# Covering a helical face: a binder design talk

Let me start with the surface. The target is a DUF29 domain-containing protein from Cyanophyceae, and the binder, a nanobody, was modelled against a face built from helices. That face is mixed: greasy patches sit among lysines and arginines, with a few acids and polar side chains between them. Every structure and every binding outcome I describe here was computed, not measured.

Target sequence: DLDNLDLDNLIEELESLGRNDLNKVRSLLRQIIIHILLLEYCQEEHDRNYRHWQGEIIAFRDDLNNSLTNTLKNKLVQELAHIYNVAVKVVVQKTGLASNLFPDNCPYSLEQLFDDNWYPQK

Starting binder sequence: EVQLVESGGGLVQAGGSLRLSCVASGIIFENNTMAWYRQPPGNERDWVATIFEKHTGYADSVKGRFTVSRDNAKNTLYLQMNSLEPEDTATYYCWDEDNDIWGQGTLVTVSS

In silico complex, binder last:
């Protein structure tokens, strides 16, 4: 019902919104991975940090699950390795731990990362 | 091309306040995780604060004194620094975590 000019403008707006949504879910997944890595690898912090990091993961998972679509999930499947690699960089920057302590490949499945009830041992 | 430009640094007396700005260009700023780091003279770069949407985090050494915020309409990240101490002297950098891009830094000197 729109002419070609109006349709082109609408398509560009929709494409911009889609890029925004993807950036949001990428960032949320990265934050979940960062905090999961902190829980698993930063044992020197006491129980207070553990509860704090779990609380952040709960909030990030809630936001992520409310934002996901099947299309966005498929894109995250494709991008998980990259998102994990960036997450390791962030943890190294925050903690000063040696980067070689972390697996080269993401050791977590998306099913685990999305699961409100799953946390790494210790 | 993503660029981050910090400003607002300078010389301030202990107990004083400064507000740093970091203007981003070339990105959709709204959904990025942004952070402030600082590098004291002769030392390693230390995390200061992170912001993503409504979520913020702070290093213990600045908690209660520094506040990170953002204005998405202006593509600008802020760091409000209150009750400054000489140990806060450093070059402050903003970091776009999503794109792994750093700004050039702005020097903050806190005198006794």
């Amino acid at each position: 019902d729109l002419d070609n000019l109006d349709l082109d403008n609408l398509i560009e707006e929709l494409e911009s919104l889609g890029r925004n949504d993807l950036n949001k879910v990428r960032s949320l997944l990265r934050q979940i991975i960062i905090h999961i890595l902190l829980l698993e690898y930063c044992q020197e912090e006491h129980d207070r940090n553990y509860r704090h990091w779990q609380g952040e993961i709960i909030a990030f998972r809630d936001d992520l699950n409310n934002s996901l679509t099947n299309t966005l999930k498929n894109k995250l499947v494709q991008e998980l390795a990259h998102i994990y690699n960036v997450a390791v960089k962030v943890v190294v920057q925050k903690t000063g731990l040696a980067s070689n302590l972390f697996p080269d490949n993401c050791p977590y499945s998306l099913e685990q990362l999305f699961d409100d009830n799953w946390y790494p041992q210790k | 091309e993503v660029q981050l430009v910090e400003s607002g640094g300078g010389l301030v007396q202990a107990g004083g306040s400064l507000r740093l700005s970091c203007v981003a260009s070339g990105i959709i700023f709204e959904n990025n995780t942004m952070a402030w780091y600082r590098q004291p003279p002769g030392n390693e770069r230390d995390w200061v604060a992170t912001i993503f949407e409504k979520h913020t985090g702070y290093a213990d050494s600045v908690k209660g004194r520094f506040t990170v915020s953002r204005d998405n309409a202006k593509n600008t990240l802020y760091l409000q620094m209150n009750s400054l101490e000489p140990e806060d002297t450093a070059t402050y950098y903003c970091w776009d975590e999503d794109n792994d891009i750093w700004g050039q830094g702005t020097l903050v000197t806190v005198s006794s």

On the target, the apolar part includes L28, I34, A59, F60, V86 and V90. Around it lie the basic K24, R30, K89 and K94, the acidic E56 and D63, and the polar N20, N23, S27, Q31 and Q93. The binder reaches this face with its three loops, CDR1, CDR2 and CDR3. Residue numbers simply count along each chain.

The model could not place the starting design with any confidence, so its contacts are unknown. Each trial was compared with the working design, meaning the best one so far.

## Trial 1: I28→L/N31→E/D98→Q

The first mutations changed two CDR1 residues, I28 and N31, and one in CDR3, D98. What the old side chains touched cannot be said. The predicted consequence of I28→L/N31→E/D98→Q was weakened binding, so the starting design remained the working design. The new trio had no trustworthy placement either, and the contacts therefore offer no explanation.

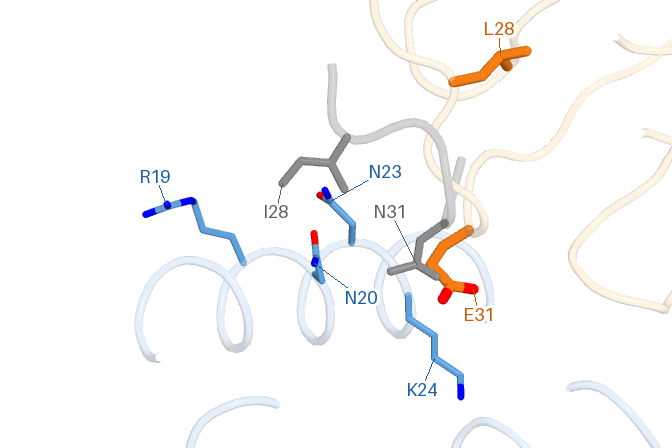
Binder mutations N31→E and I28→L near target residues R19, N20, N23 and K24, with old side chains gray, new ones orange and the target's residues blue. The close-ups each come from a single predicted structure, whose polar contacts are dashed; the text goes by what most predictions agree on, which may be fewer bonds.

## Trial 2: E53→Y/H55→F/E97→Q

Next came two CDR2 positions, E53 and H55, and E97 in CDR3. Again, the old contacts were unknown. With these three mutations introduced, the predicted affinity of the binder for the target fell, and the working design stayed put. Two negative charges and a histidine had gone, but without a reliable pose I can't tell you which loss mattered.

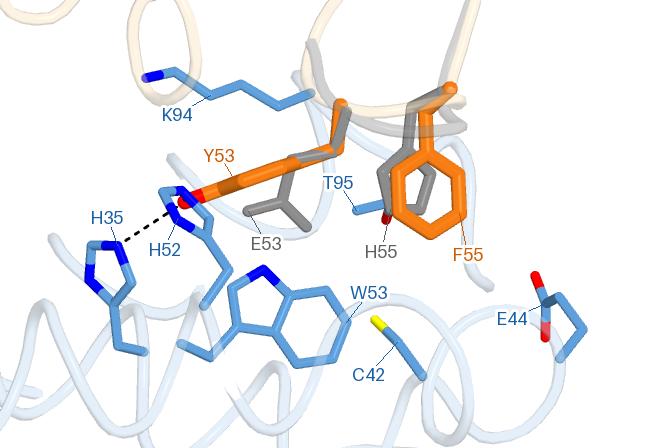
Binder mutations E53→Y and H55→F near target residues H35, C42, E44, H52, W53, K94 and T95, with the old binder laid onto the new pose.

## Trial 3: N31→F/F52→L/D98→N

This trial returned to N31 and D98 and added F52 in CDR2. The old residues still had no dependable contacts to report. The predicted effect on binding was strongly positive, and this trio became the working design.

Now the model settled on a placement. F31 lay against N20, N23 and K24, while its backbone hydrogen-bonded to S27. L52 rested on S27 and L28, and N98 hydrogen-bonded to S27 and R30. Apolar L52 meeting apolar L28 probably helped, but the three mutations arrived together and share the credit.

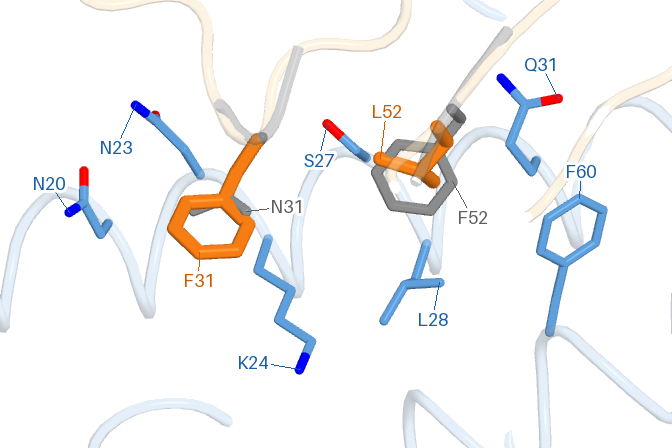
Binder mutations N31→F and F52→L near target residues N20, N23, K24, S27, L28, Q31 and F60.

## Trial 4: T50→G/W95→Y/D100→S

In the working design, T50 in CDR2 made only slight contact with K94. In CDR3, W95 lay against V90, and D100 formed a salt bridge with K89. Relative to the working design, the trio was predicted to make a poorer binder of the target, and it was set aside.

G50 and S100 had no lasting contact with the target, and Y95 only grazed Q93. Serine, small and uncharged, probably could not replace what aspartate did at K89.

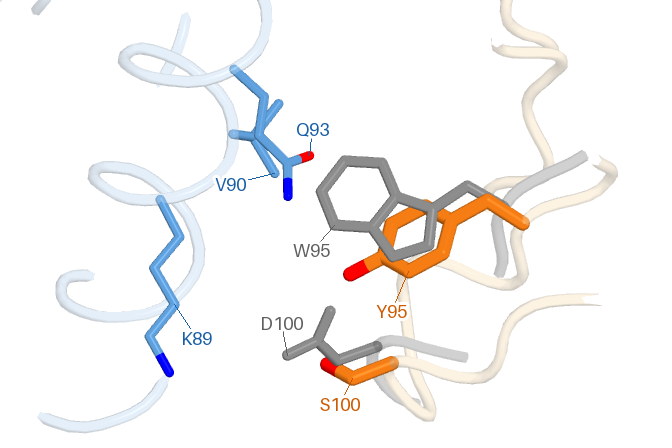
Binder mutations W95→Y and D100→S near target residues K89, V90 and Q93.

## Trial 5: L52→G/D100→T

Here L52, which covered S27 and L28, became glycine, and D100, the partner of K89, became threonine. A note for the margin: with both in place, the binder plausibly binds the target much worse, by prediction. The working design was kept.

No reliable pose came back. Glycine has no side chain with which to cover L28, which is a likely part of the problem.

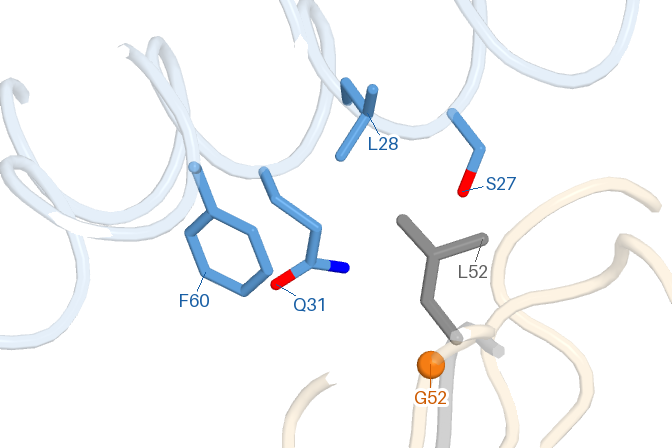
Binder mutation L52→G near target residues S27, L28, Q31 and F60.

## Trial 6: I28→D/F31→N/N32→Y

All three of these sit in CDR1. I28 had no lasting contact, F31 lay on N20, N23 and K24 with its backbone bonded to S27, and N32 lightly touched N23 and S27. The predicted consequence was preserved binding, about level with the working design, which therefore stayed.

D28 grazed N20. The side chain of N31 hydrogen-bonded to the backbone of N20, still touched N23 and K24, and kept the backbone bond to S27. Y32 lay against N23. The polar bond from N31 may have made up for the lost phenylalanine ring.

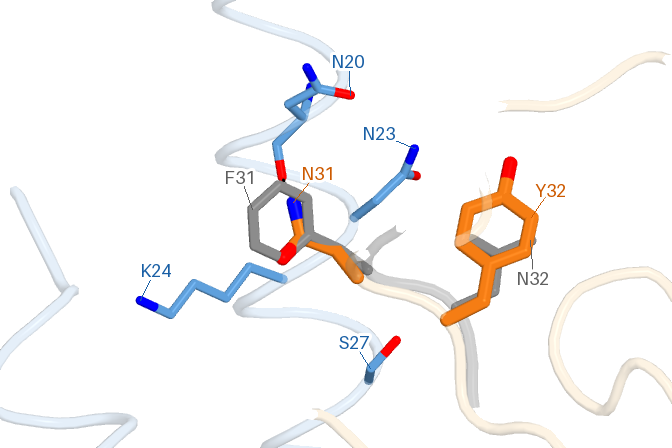
Binder mutations F31→N and N32→Y near target residues N20, N23, K24 and S27.

## Trial 7: L52→F/E53→G/N98→D

Two of these mutations restored starting residues, F52 and D98. Before the change, L52 covered S27 and L28, and N98 hydrogen-bonded to S27 and R30. E53 formed a salt bridge with K24 but also sat near D63, a like charge. With the trio introduced, predicted affinity fell steeply, and the working design was unchanged.

The model lost its confident placement. G53 had no side chain to reach K24, which may have contributed, though the three effects can't be separated.

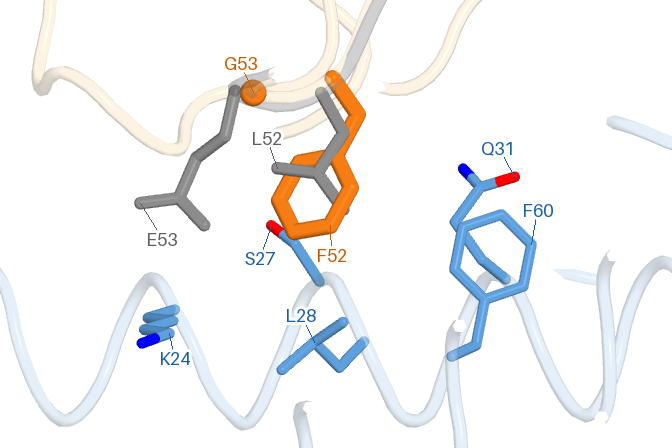
Binder mutations L52→F and E53→G near target residues K24, S27, L28, Q31 and F60.

## Trial 8: W95→Q/D100→Y

Back in CDR3, W95 was resting on V90, and D100 was paired with K89. The predicted effect of W95→Q/D100→Y on binding was neutral, so the working design was retained.

Q95 held no steady contact. Y100 gave up the charge pairing but still lay against K89, and that broad aromatic contact may have offset the loss.

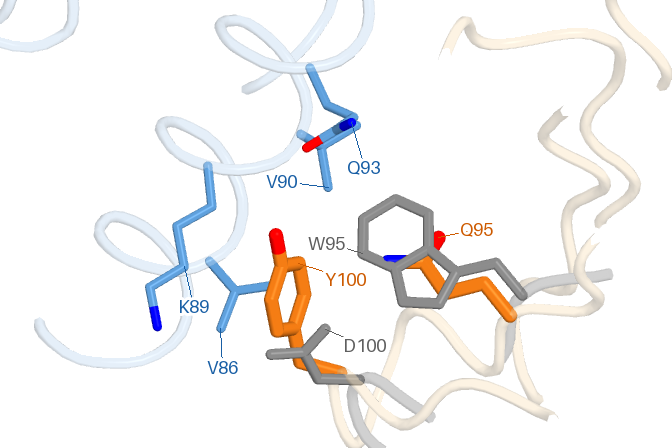
Binder mutations D100→Y and W95→Q near target residues V86, K89, V90 and Q93.

## Trial 9: I28→D/E53→L

I28 had no lasting contact with the target. E53 paired with K24 while sitting near the like charge of D63. Relative to the working design, this pair was predicted to make a better binder of the target, and it was carried forward as the new working design.

D28 still made no steady contact, whereas L53 lay against K24 and L28. Removing an acid from beside D63 and adding an apolar contact with L28 is a plausible reason, although no trial here isolated either mutation.

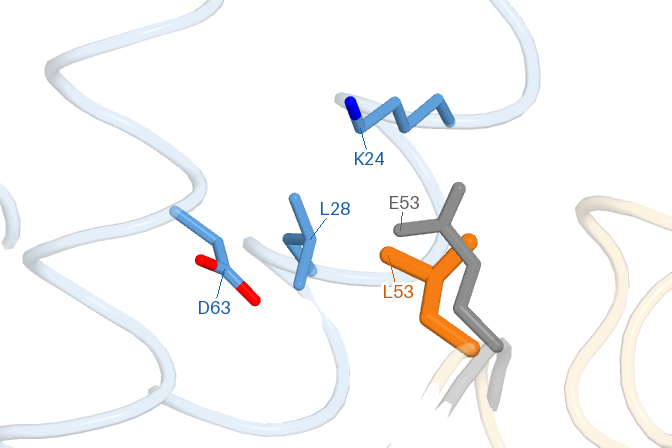
Binder mutation E53→L near target residues K24, L28 and D63.

## Trial 10: N32→T/T33→K

In CDR1 of the new working design, N32 hydrogen-bonded to N23, and T33 to Q31. With both replaced, the binder plausibly binds the target far worse, according to the model. The working design stood.

No trusted pose remained. K33 brought a positive charge to a region that already held K24 and R30, which probably didn't help.

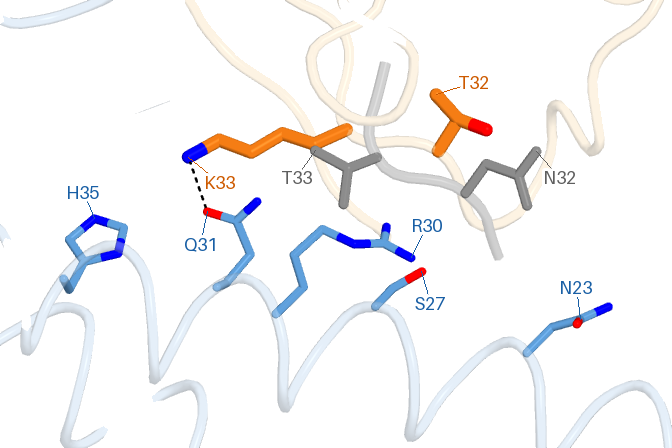
Binder mutations T33→K and N32→T near target residues N23, S27, R30, Q31 and H35.

## Trial 11: L52→I/E97→L

L52 was covering S27 and L28. E97, in CDR3, touched R30 and V90, formed a salt bridge with R30 and hydrogen-bonded to Q31. The predicted consequence of this pair was greatly weakened binding, and the working design was kept.

The placement became unreliable. Leucine has no charge to pair with R30, a likely cost, but isoleucine's share is unknown.

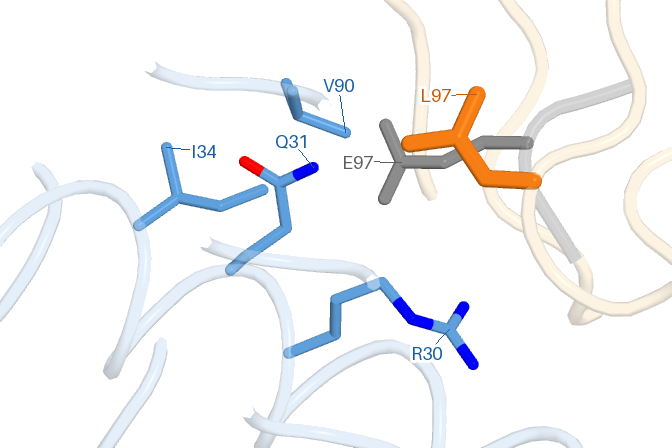
Binder mutation E97→L near target residues R30, Q31, I34 and V90.

## Trial 12: L53→R/D100→P

L53 was lying on K24 and L28, and D100 was paired with K89. With L53→R/D100→P introduced, the predicted affinity dropped a long way, leaving the working design in place.

R53 formed a salt bridge with D63 but crowded K24, another positive charge. P100 made no steady contact. Elsewhere, T33 lost its bond to Q31, and W95 its contact with Q93. Repulsion at K24 may have outweighed the new pairing with D63.

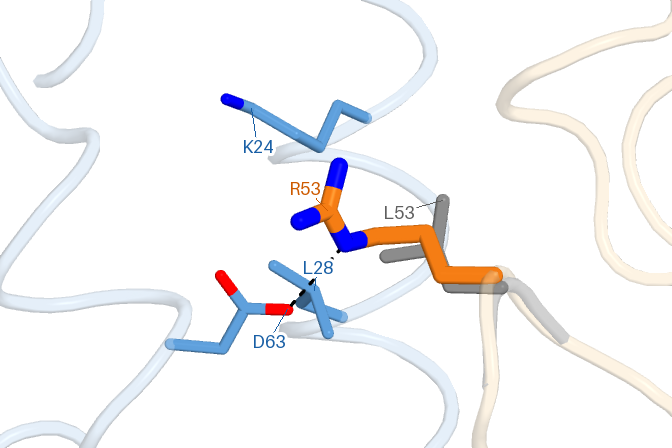
Binder mutation L53→R near target residues K24, L28 and D63.

## Trial 13: T33→S/K54→R/T56→Y

T33 hydrogen-bonded to Q31, K54 formed a salt bridge with D63, and T56 just brushed E56. The predicted effect of the trio on binding was negative, so the working design stayed.

S33 kept the bond to Q31, and Y56 still only brushed E56. R54, however, had no steady contact, and E97 lost its contact and salt bridge with R30. Losing two charge pairings fits the poorer prediction.

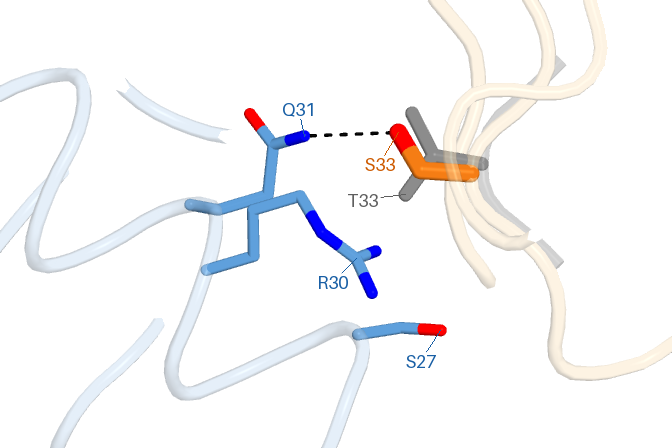
Binder mutation T33→S near target residues S27, R30 and Q31.

## Trial 14: L52→Q/E97→R

L52 again started out on S27 and L28, and E97 on R30, V90 and Q31. Relative to the working design, this pair was predicted to make a far poorer binder of the target, and it was dropped.

There was no dependable pose. R97 would have set a positive charge where E97 had met R30, so repulsion is a reasonable suspicion.

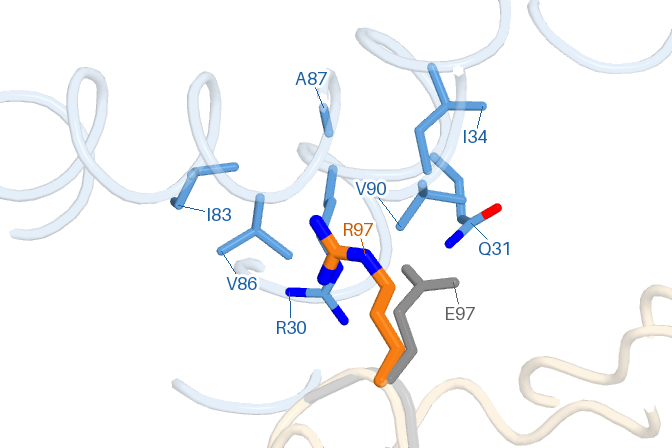
Binder mutation E97→R near target residues R30, Q31, I34, I83, V86, A87 and V90, with the variant laid onto the earlier design's pose.

## Trial 15: L52→I/L53→D

These neighbours in CDR2 covered S27 and L28 from L52, and K24 and L28 from L53. With both mutated, the binder plausibly binds the target much worse, again by prediction, and the working design held.

I52 actually touched more: S27, L28, Q31 and F60. T33 gained a hydrogen bond to S27, while W95 lost Q93. D53 paired with K24 but sat near D63, and that clash of like charges is the likelier cost. The contacts don't fully account for so large a drop.

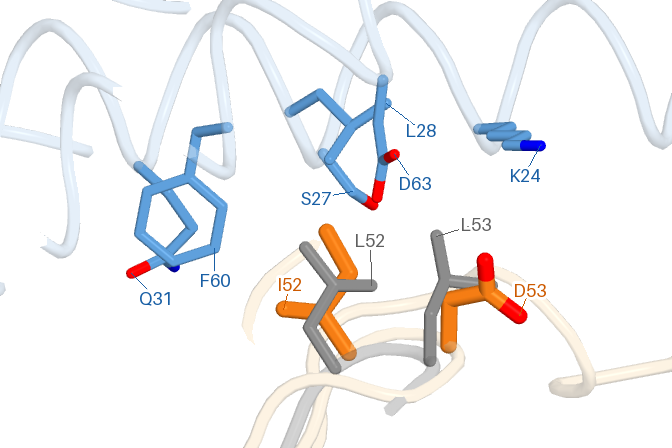
Binder mutations L52→I and L53→D near target residues K24, S27, L28, Q31, F60 and D63.

## Trial 16: F31→N/N32→Y

F31 lay on N20, N23 and K24, with its backbone bonded to S27, and N32 hydrogen-bonded to N23. The predicted consequence was preserved binding, so the working design was not replaced.

N31's side chain bonded to the backbone of N20, and its other contacts remained. Y32 lay against N23, and D28 gained a hydrogen bond there. New polar bonds probably balanced the ones given up.

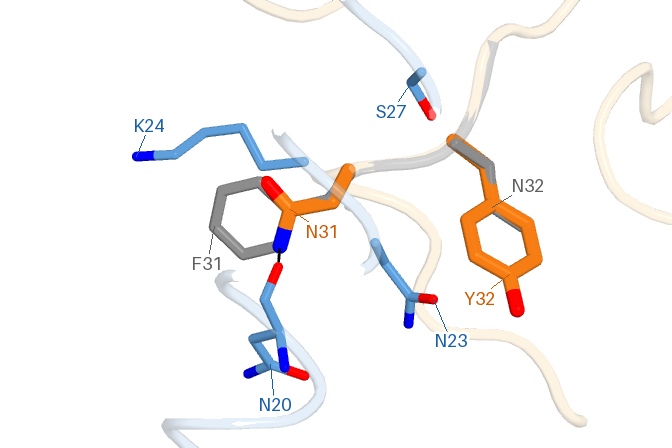
Binder mutations F31→N and N32→Y near target residues N20, N23, K24 and S27.

## Trial 17: L53→I/N98→Q

L53 was touching K24 and L28, and N98 hydrogen-bonded to N23, S27 and R30. With this pair introduced, the predicted affinity fell, and the working design was kept.

I53 held K24 but not L28. Q98 kept N23 and S27 but lost R30, and W95 lost Q93. Fewer contacts fit a weaker prediction, without singling out either mutation.

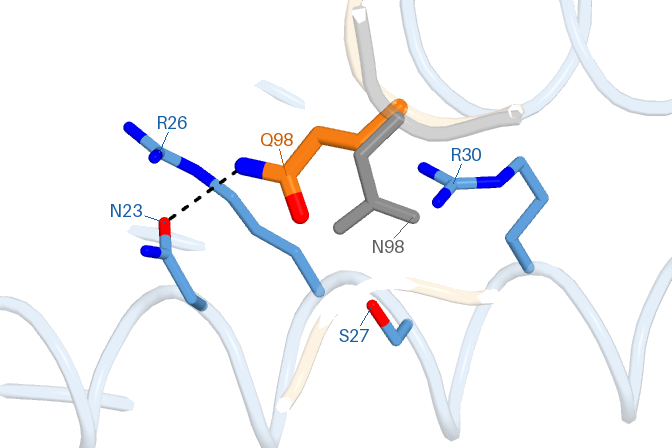
Binder mutation N98→Q near target residues N23, R26, S27 and R30.

## Where the working design ended up

The best design overall was the one from trial 9. It differed from the start by I28→D, N31→F, F52→L, E53→L and D98→N, and was predicted to bind far better, with a confidently modelled interface.

Final binder sequence: EVQLVESGGGLVQAGGSLRLSCVASGIDFEFNTMAWYRQPPGNERDWVATILLKHTGYADSVKGRFTVSRDNAKNTLYLQMNSLEPEDTATYYCWDENNDIWGQGTLVTVSS

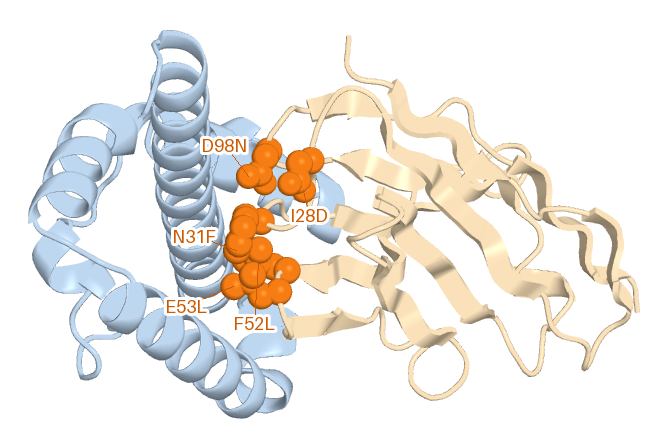
The whole final complex, with the target pale blue, the binder pale orange and the side chains that differ from the start shown as orange spheres.

## What this target wants from a binder

The predictions favor an apolar centre in CDR2. Leucine at 52 covered S27 and L28, and leucine at 53 covered K24 and L28. Replacements at 52 all came in losing groups, as did glycine, arginine, aspartate and isoleucine at 53. Those mutations were bundled, so the preference is strong but not proven for either position alone.

Around that centre, charges should match. E97 suited R30, and both leucine and arginine there appeared in much weaker designs. K54 paired with D63. D100 paired with K89, though tyrosine at 100 held level alongside W95→Q, so neither that salt bridge nor the tryptophan looked indispensable. Serine, threonine and proline at 100 came only in losing groups.

Polar partners mattered too: N98 for N23, S27 and R30, and T33 for Q31. CDR1 was more forgiving, since N31 with Y32 matched F31 with N32. H55, which met A59, F60 and D63, and W47, which lay on K94, completed the interface but were barely explored.

What should be avoided, on these predictions, is glycine at 52 or 53, an acid at 53 near D63, and extra positive charge at 33, 53 or 97, close to K24 and R30.